VapC is a bacterial ribonuclease, the toxin of a toxin–antitoxin pair, and the target here was one from Pseudomonadota. The binder was a nanobody directed at a largely helical patch of its surface, where hydrophobic side chains lie among charged ones.

Target sequence: MRNILVDTGAIVALIRERDSAHERVVALFASLRGTDQLITTWPVVTECAFVLELHRTAFFDWLLESRVEVVDFDLQAVRSMLEWMKGYRDRQIDFADATLVWLAAARNTDLIVTTDYRDFRTYRLPNRRAFHLLLPEA

Starting nanobody: QVQLQESGGGLVQPGGSLRLSCAASGDIRSVFFYGWYRQSPGKQRELVATINSGGNPTHVYSVKGRFTISRENAKNAWYLQMNSLKPEDTGVYYCHALSKRLDNSWGQGTQVTVSS

Residues are numbered sequentially along each chain, not by an antibody scheme. All structures and effects on binding were computed, and none were measured. Each variant was made from the best design so far, the baseline, and compared with it.

## Variant 1: Phe32Met and Thr58Ser

The binder's Phe32, in CDR1, lay against the target's Leu14, Ile15 and Trp62, while Thr58, in CDR2, touched His22 and Glu23. Changing them to methionine and serine made the nanobody a better predicted binder, and this became the baseline.

Met32 kept Leu14 and Trp62, and Ser58 gave up His22 but hydrogen-bonded to Glu23. A few contacts with the target's Phe29 and Ala30 disappeared elsewhere. The new bond or methionine's flexibility may have helped, but neither change was tested alone.

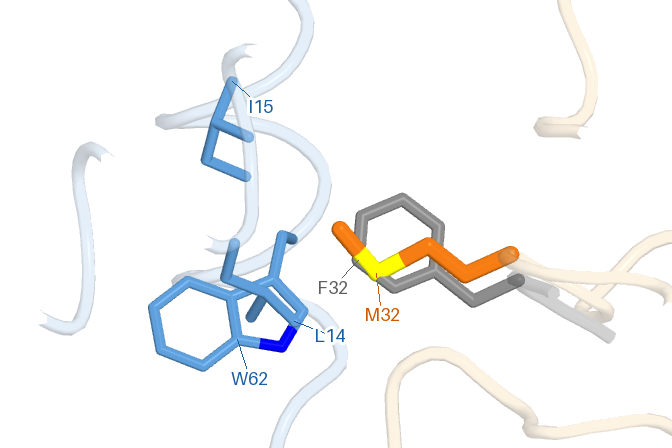
Phe32Met beside the target's Leu14, Ile15 and Trp62, with the old side chain gray, the new one orange and target residues blue. Dashes in these pictures mark polar contacts in a single prediction; only those that persist from model to model count as bonds in the text.

## Variant 2: Phe33Tyr and Leu98Val

Phe33, in CDR1, rested on the target's Leu14, His22 and Val26. Leu98, in CDR3, only grazed Val26, Phe29 and Ala30. The calculation suggested far poorer binding for the pair, and the baseline stayed.

No reliable complex emerged. An added hydroxyl may have been awkward in a mostly hydrophobic spot, or valine too short, but the two could not be separated.

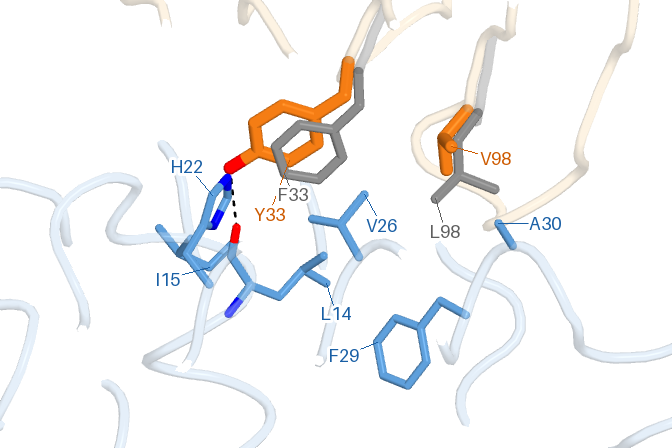
Phe33Tyr and Leu98Val with the target's Leu14, His22, Val26, Phe29 and Ala30.

## Variant 3: Ser58Tyr

Ser58 touched and hydrogen-bonded to the target's Glu23. In the model, the tyrosine variant seemed to bind far less strongly than the baseline, and it was dropped.

Tyr58 kept a bond to Glu23 and reached His22, and elsewhere more contacts appeared than vanished. These do not explain the loss, though the ring may simply have been too bulky here.

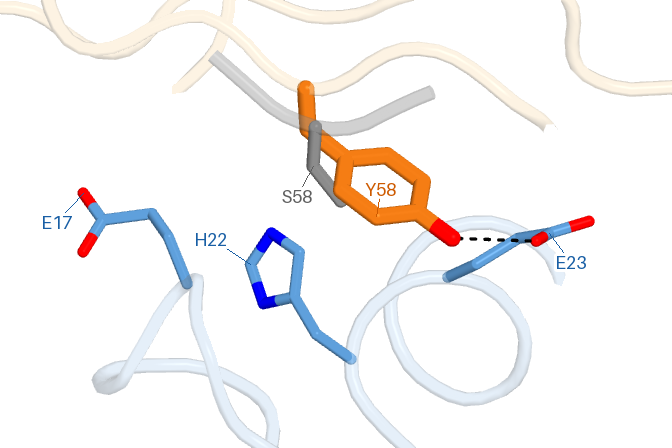
Ser58Tyr near the target's Glu17, His22 and Glu23.

## Variant 4: Asn56Thr and Leu98Arg

Asn56, in CDR2, lay against the target's Glu17, and Leu98 sat just within reach of Val26, Phe29 and Ala30. With threonine and arginine in their places, the binder was predicted to associate much less readily, so neither was kept.

The model could not place it with confidence. Arginine's charge facing three nonpolar residues was a likely culprit, although Thr56 may have contributed.

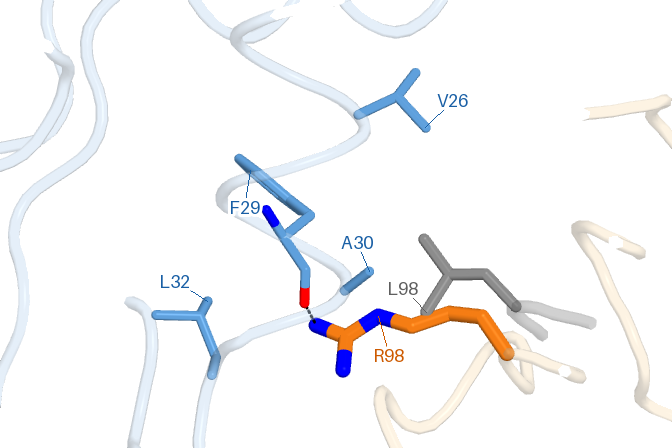
Leu98Arg beside the target's Val26, Phe29, Ala30 and Leu32.

## Variant 5: Phe33Ser

Phe33's ring spanned the target's Leu14, His22 and Val26. Once serine was introduced, the predicted interaction weakened, and Phe33 stayed.

Ser33 only brushed Val26. New contacts with the target's Glu17 and Ala30 elsewhere apparently did not make up for the hydrophobic surface the ring had covered.

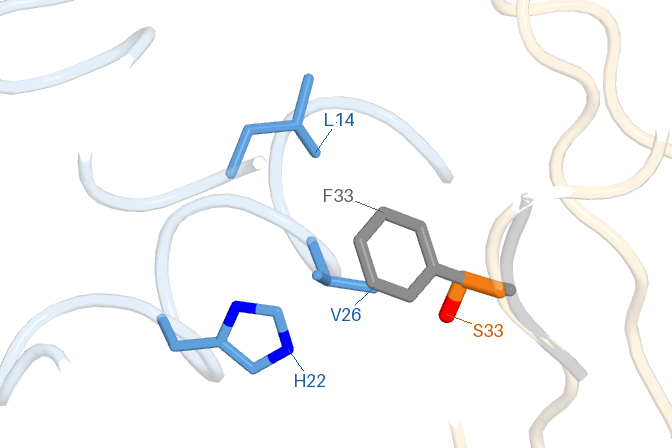
Phe33Ser with the target's Leu14, His22 and Val26.

## Variant 6: His59Arg and Asn104Ile

His59, in CDR2, had only a glancing contact with the target's Glu23. Asn104, in CDR3, touched Ala30 and hydrogen-bonded to its backbone. With both changes in place, binding was expected to be far worse, and the baseline held.

There was no trustworthy complex to inspect. Isoleucine's side chain cannot make that hydrogen bond, a plausible cost, but Arg59's share was unknown.

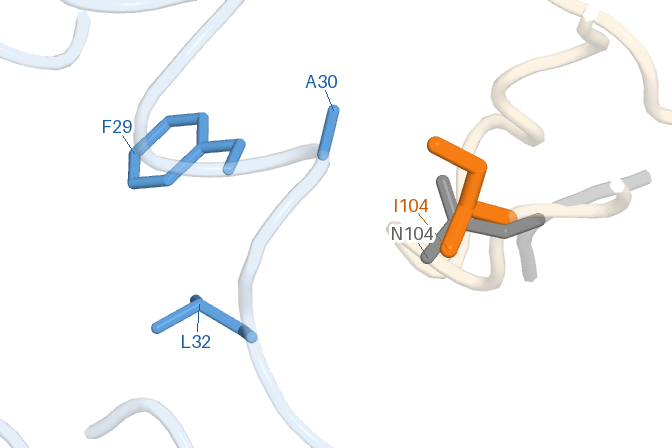
Asn104Ile next to the target's Phe29, Ala30 and Leu32.

## Variant 7: Met32Ile

Met32 sat against the target's Leu14 and Trp62. Swapping it for isoleucine made the nanobody a much poorer predicted binder, so methionine remained.

No dependable binding arrangement was found. Methionine and the original phenylalanine are also hydrophobic, which suggests a problem of shape: isoleucine branches right beside the backbone and has less reach.

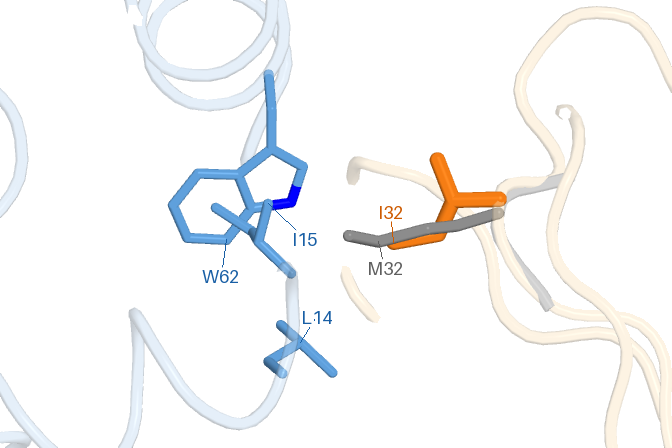
Met32Ile among the target's Leu14, Ile15 and Trp62.

## Variant 8: Asn52Leu

Asn52, in CDR2, hardly reached the target's Glu17. Modelling leucine there suggested far poorer binding, and the change was discarded.

Leu52 made fuller contact with Glu17, and the backbone of the binder's Asn56 gained a hydrogen bond to it. The contacts alone do not account for the drop, but a greasy side chain may have been a poor neighbor for a carboxylate.

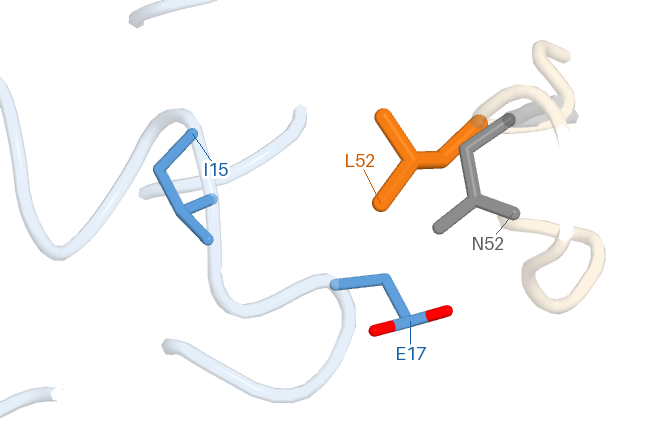
Asn52Leu near the target's Ile15 and Glu17.

## Variant 9: Leu98Met

Leu98 was still only skimming the target's Val26, Phe29 and Ala30. The methionine variant appeared, by prediction, to bind more strongly, and it became the new baseline.

Met98 settled onto Phe29 and Ala30. The binder's framework residue Tyr37 also gained contacts with Ala27 and Ala30, and its Thr50 with Val26. A longer, unbranched, nonpolar side chain probably filled the gap and let the binder sit more snugly along this helix.

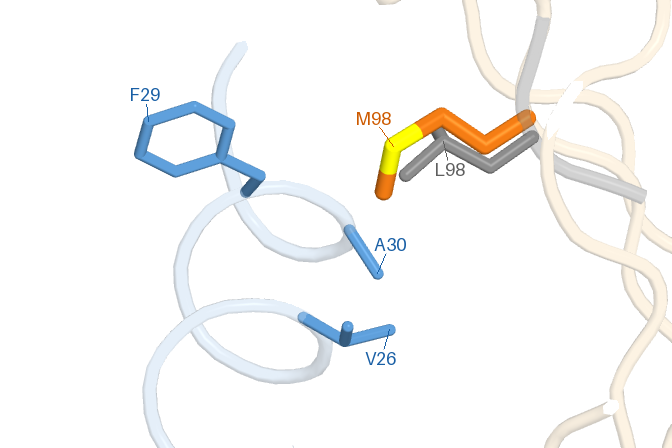
Leu98Met facing the target's Val26, Phe29 and Ala30.

## Variant 10: Phe33Tyr and Asn104Gln

Phe33 covered the target's Leu14, His22 and Val26, and Asn104 now hydrogen-bonded to the backbones of both Phe29 and Ala30. The doubly changed binder was predicted to associate far less readily than the baseline and was set aside.

Tyr33 kept the ring's contacts and added a bond to Leu14's backbone. Gln104 kept the bond to Phe29 but lost the one to Ala30, and the binder's Thr50 and Trp106 lost contact with Val26 and Ala30, respectively. Either larger side chain could have disturbed a close fit.

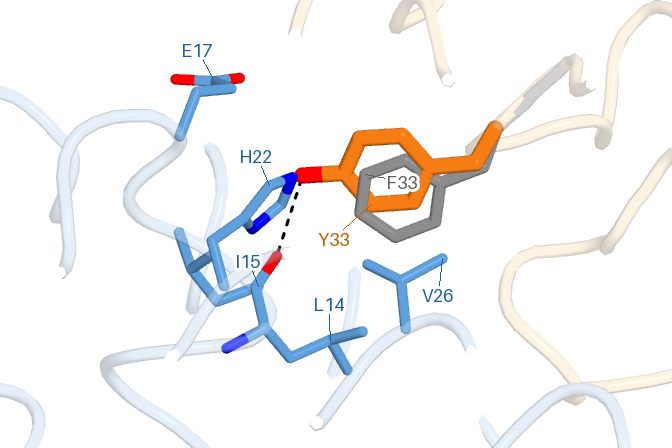
Phe33Tyr with the target's Leu14, Ile15, Glu17, His22 and Val26.

## Variant 11: Lys100His and Asn104Leu

Lys100, in CDR3, lay along the target's Trp62 and Glu65, with a backbone hydrogen bond to the first and a salt bridge to the second. Asn104 held the backbones of Phe29 and Ala30. Once histidine and leucine went in, the computed interaction weakened sharply, and the baseline stood.

The binder found no convincing position. Both changes removed groups that made polar links to the target, so either or both may have been responsible.

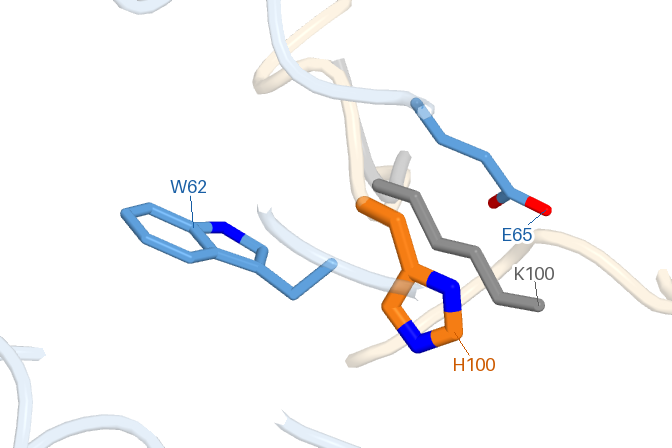
Lys100His beside the target's Trp62 and Glu65.

## Variant 12: Leu102Phe

Leu102, in CDR3, nestled against the target's Phe29 and Leu38. With phenylalanine there, predicted binding was about the same, and leucine was retained.

Phe102 kept both partners and added Trp62, Ser66 and Val68. This hydrophobic pocket seemed to have room for a ring, but the extra contacts brought no clear benefit.

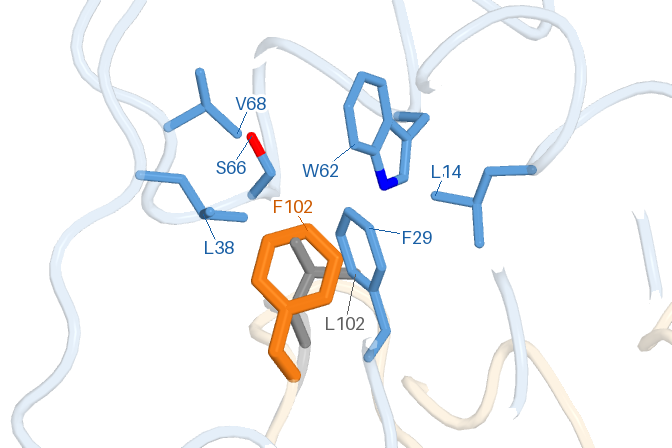
Leu102Phe among the target's Leu14, Phe29, Leu38, Trp62, Ser66 and Val68.

## Variant 13: Lys100Tyr and Arg101His

Lys100 linked the binder to the target's Trp62 and Glu65. Its neighbor Arg101 lay against Arg67 and hydrogen-bonded to it through the backbone. The two changes made predicted binding far worse and were not carried forward.

Tyr100 still touched Trp62 and Glu65 but lost the salt bridge and the backbone bond. His101 kept the bond to Arg67 and added one to Glu65's backbone. Losing lysine's links was a likely cost, though His101 may also have mattered.

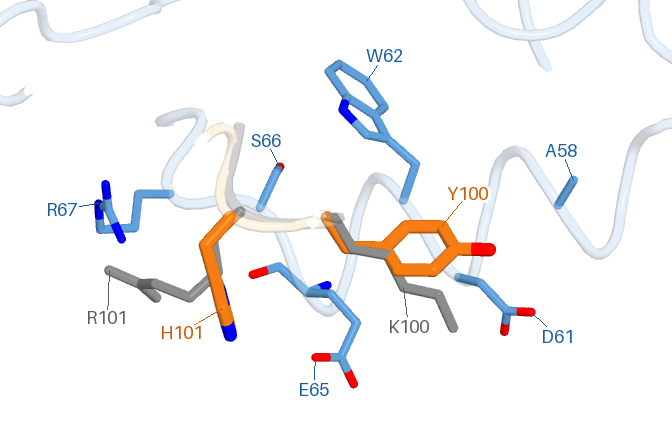
Lys100Tyr and Arg101His near the target's Trp62, Glu65, Ser66 and Arg67.

## Variant 14: Phe33Asn and Leu102Phe

Phe33 met the target's Leu14, His22 and Val26, and Leu102 met Phe29 and Leu38. The calculation suggested essentially unchanged binding with asparagine and phenylalanine, so the baseline stayed.

Asn33 only grazed His22 and Val26, and a few contacts with Ala30 and Trp62 were lost elsewhere. Phe102 spread across the pocket as before and now also reached Leu14, which position 33 had let go. One ring may have compensated for the other, although Phe33Asn was not tested alone.

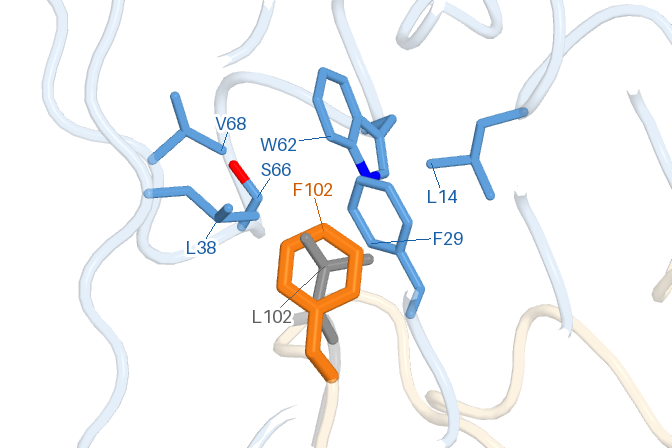
Leu102Phe with the target's Leu14, Phe29, Leu38, Trp62, Ser66 and Val68.

## Variant 15: Thr50Glu

Thr50, in CDR2, rested on the target's Val26. The glutamate variant seemed to bind far less strongly in the prediction and was dropped.

No credible complex was obtained. A longer, charged side chain pressed toward valine would probably lose water without gaining a partner.

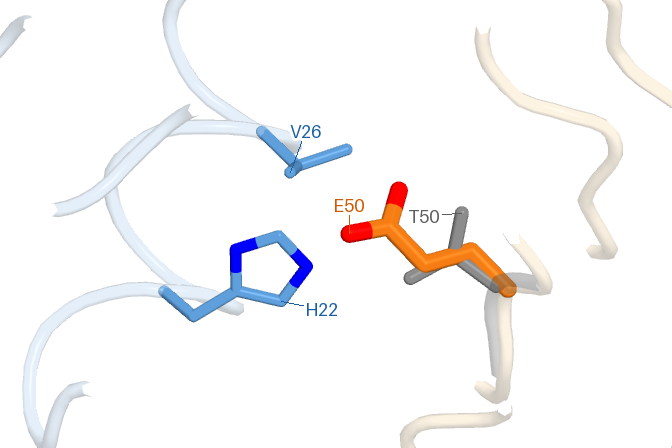
Thr50Glu near the target's His22 and Val26, with the variant superimposed on the baseline complex.

## Variant 16: Lys100His

Lys100 had its salt bridge to the target's Glu65 and its backbone bond to Trp62. With histidine as the only change, the binder was predicted to associate less readily, and lysine stayed.

His100 touched both residues but made neither link, just as with tyrosine. Lysine's reach and positive charge therefore seemed to matter beyond simple contact.

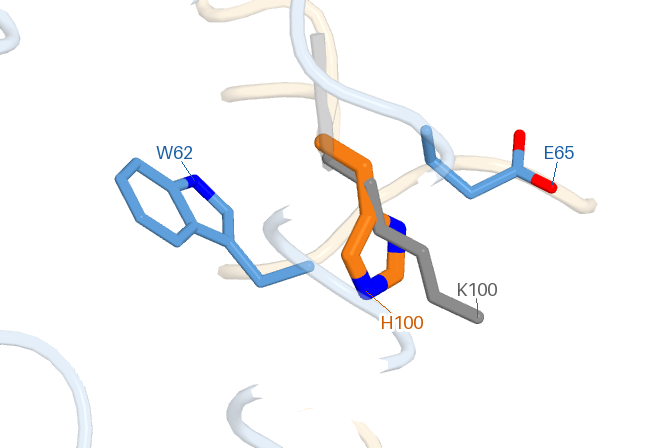
Lys100His against the target's Trp62 and Glu65.

## Variant 17: His96Met

His96, in CDR3, touched the target's Ala30. Once methionine replaced it, the modelled interaction weakened greatly, and the change was not kept.

The model gave no reliable placement. One contact with alanine hardly explains so large a loss, and histidine may also have supported the shape of CDR3.

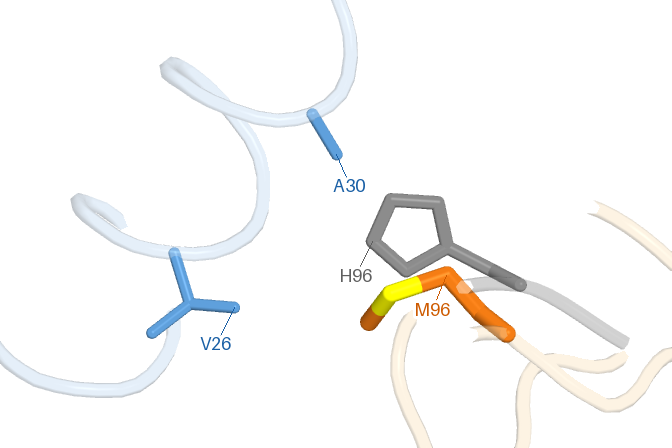
His96Met near the target's Val26 and Ala30.

## The final design

The best design was variant 9, carrying Phe32Met, Thr58Ser and Leu98Met. It was predicted to bind far better than the starting nanobody, with a confidently modelled interface.

Final nanobody: QVQLQESGGGLVQPGGSLRLSCAASGDIRSVMFYGWYRQSPGKQRELVATINSGGNPSHVYSVKGRFTISRENAKNAWYLQMNSLKPEDTGVYYCHAMSKRLDNSWGQGTQVTVSS

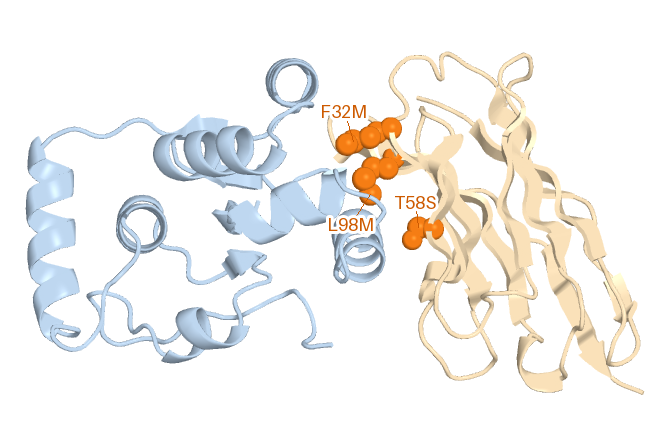
The final complex, with the target pale blue, the binder pale orange and the side chains that differ from the start as orange spheres.

## What this target wants

The predictions favored well-fitted hydrophobic side chains at the center. The binder's Phe33 covered the target's Leu14, His22 and Val26, and Met32 met Trp62. Met98 lay on Phe29 and Ala30, while either leucine or phenylalanine at 102 suited Phe29 and Leu38. Thr50, His96 and the framework's Tyr37 and Trp106 lined the helix from Val26 to Ala30.

Around that center, the predictions favored specific polar partners: Lys100 for the target's Glu65, a small Ser58 for Glu23, and Asn104 for the backbones of Phe29 and Ala30. Every replacement of Asn104 fared badly, though always alongside another change. Asp103's salt bridge to Arg67 was present in both the starting and final designs but was never tested.

The predictions disfavored charge facing the nonpolar helix, as at binder position 50 and probably 98, along with isoleucine at 32, leucine at 52, tyrosine at 58 and methionine at 96. Removing the ring at 33 was tolerated only alongside Phe102. Extra contacts alone were a poor guide to predicted binding, and shape and chemical match appeared to matter more.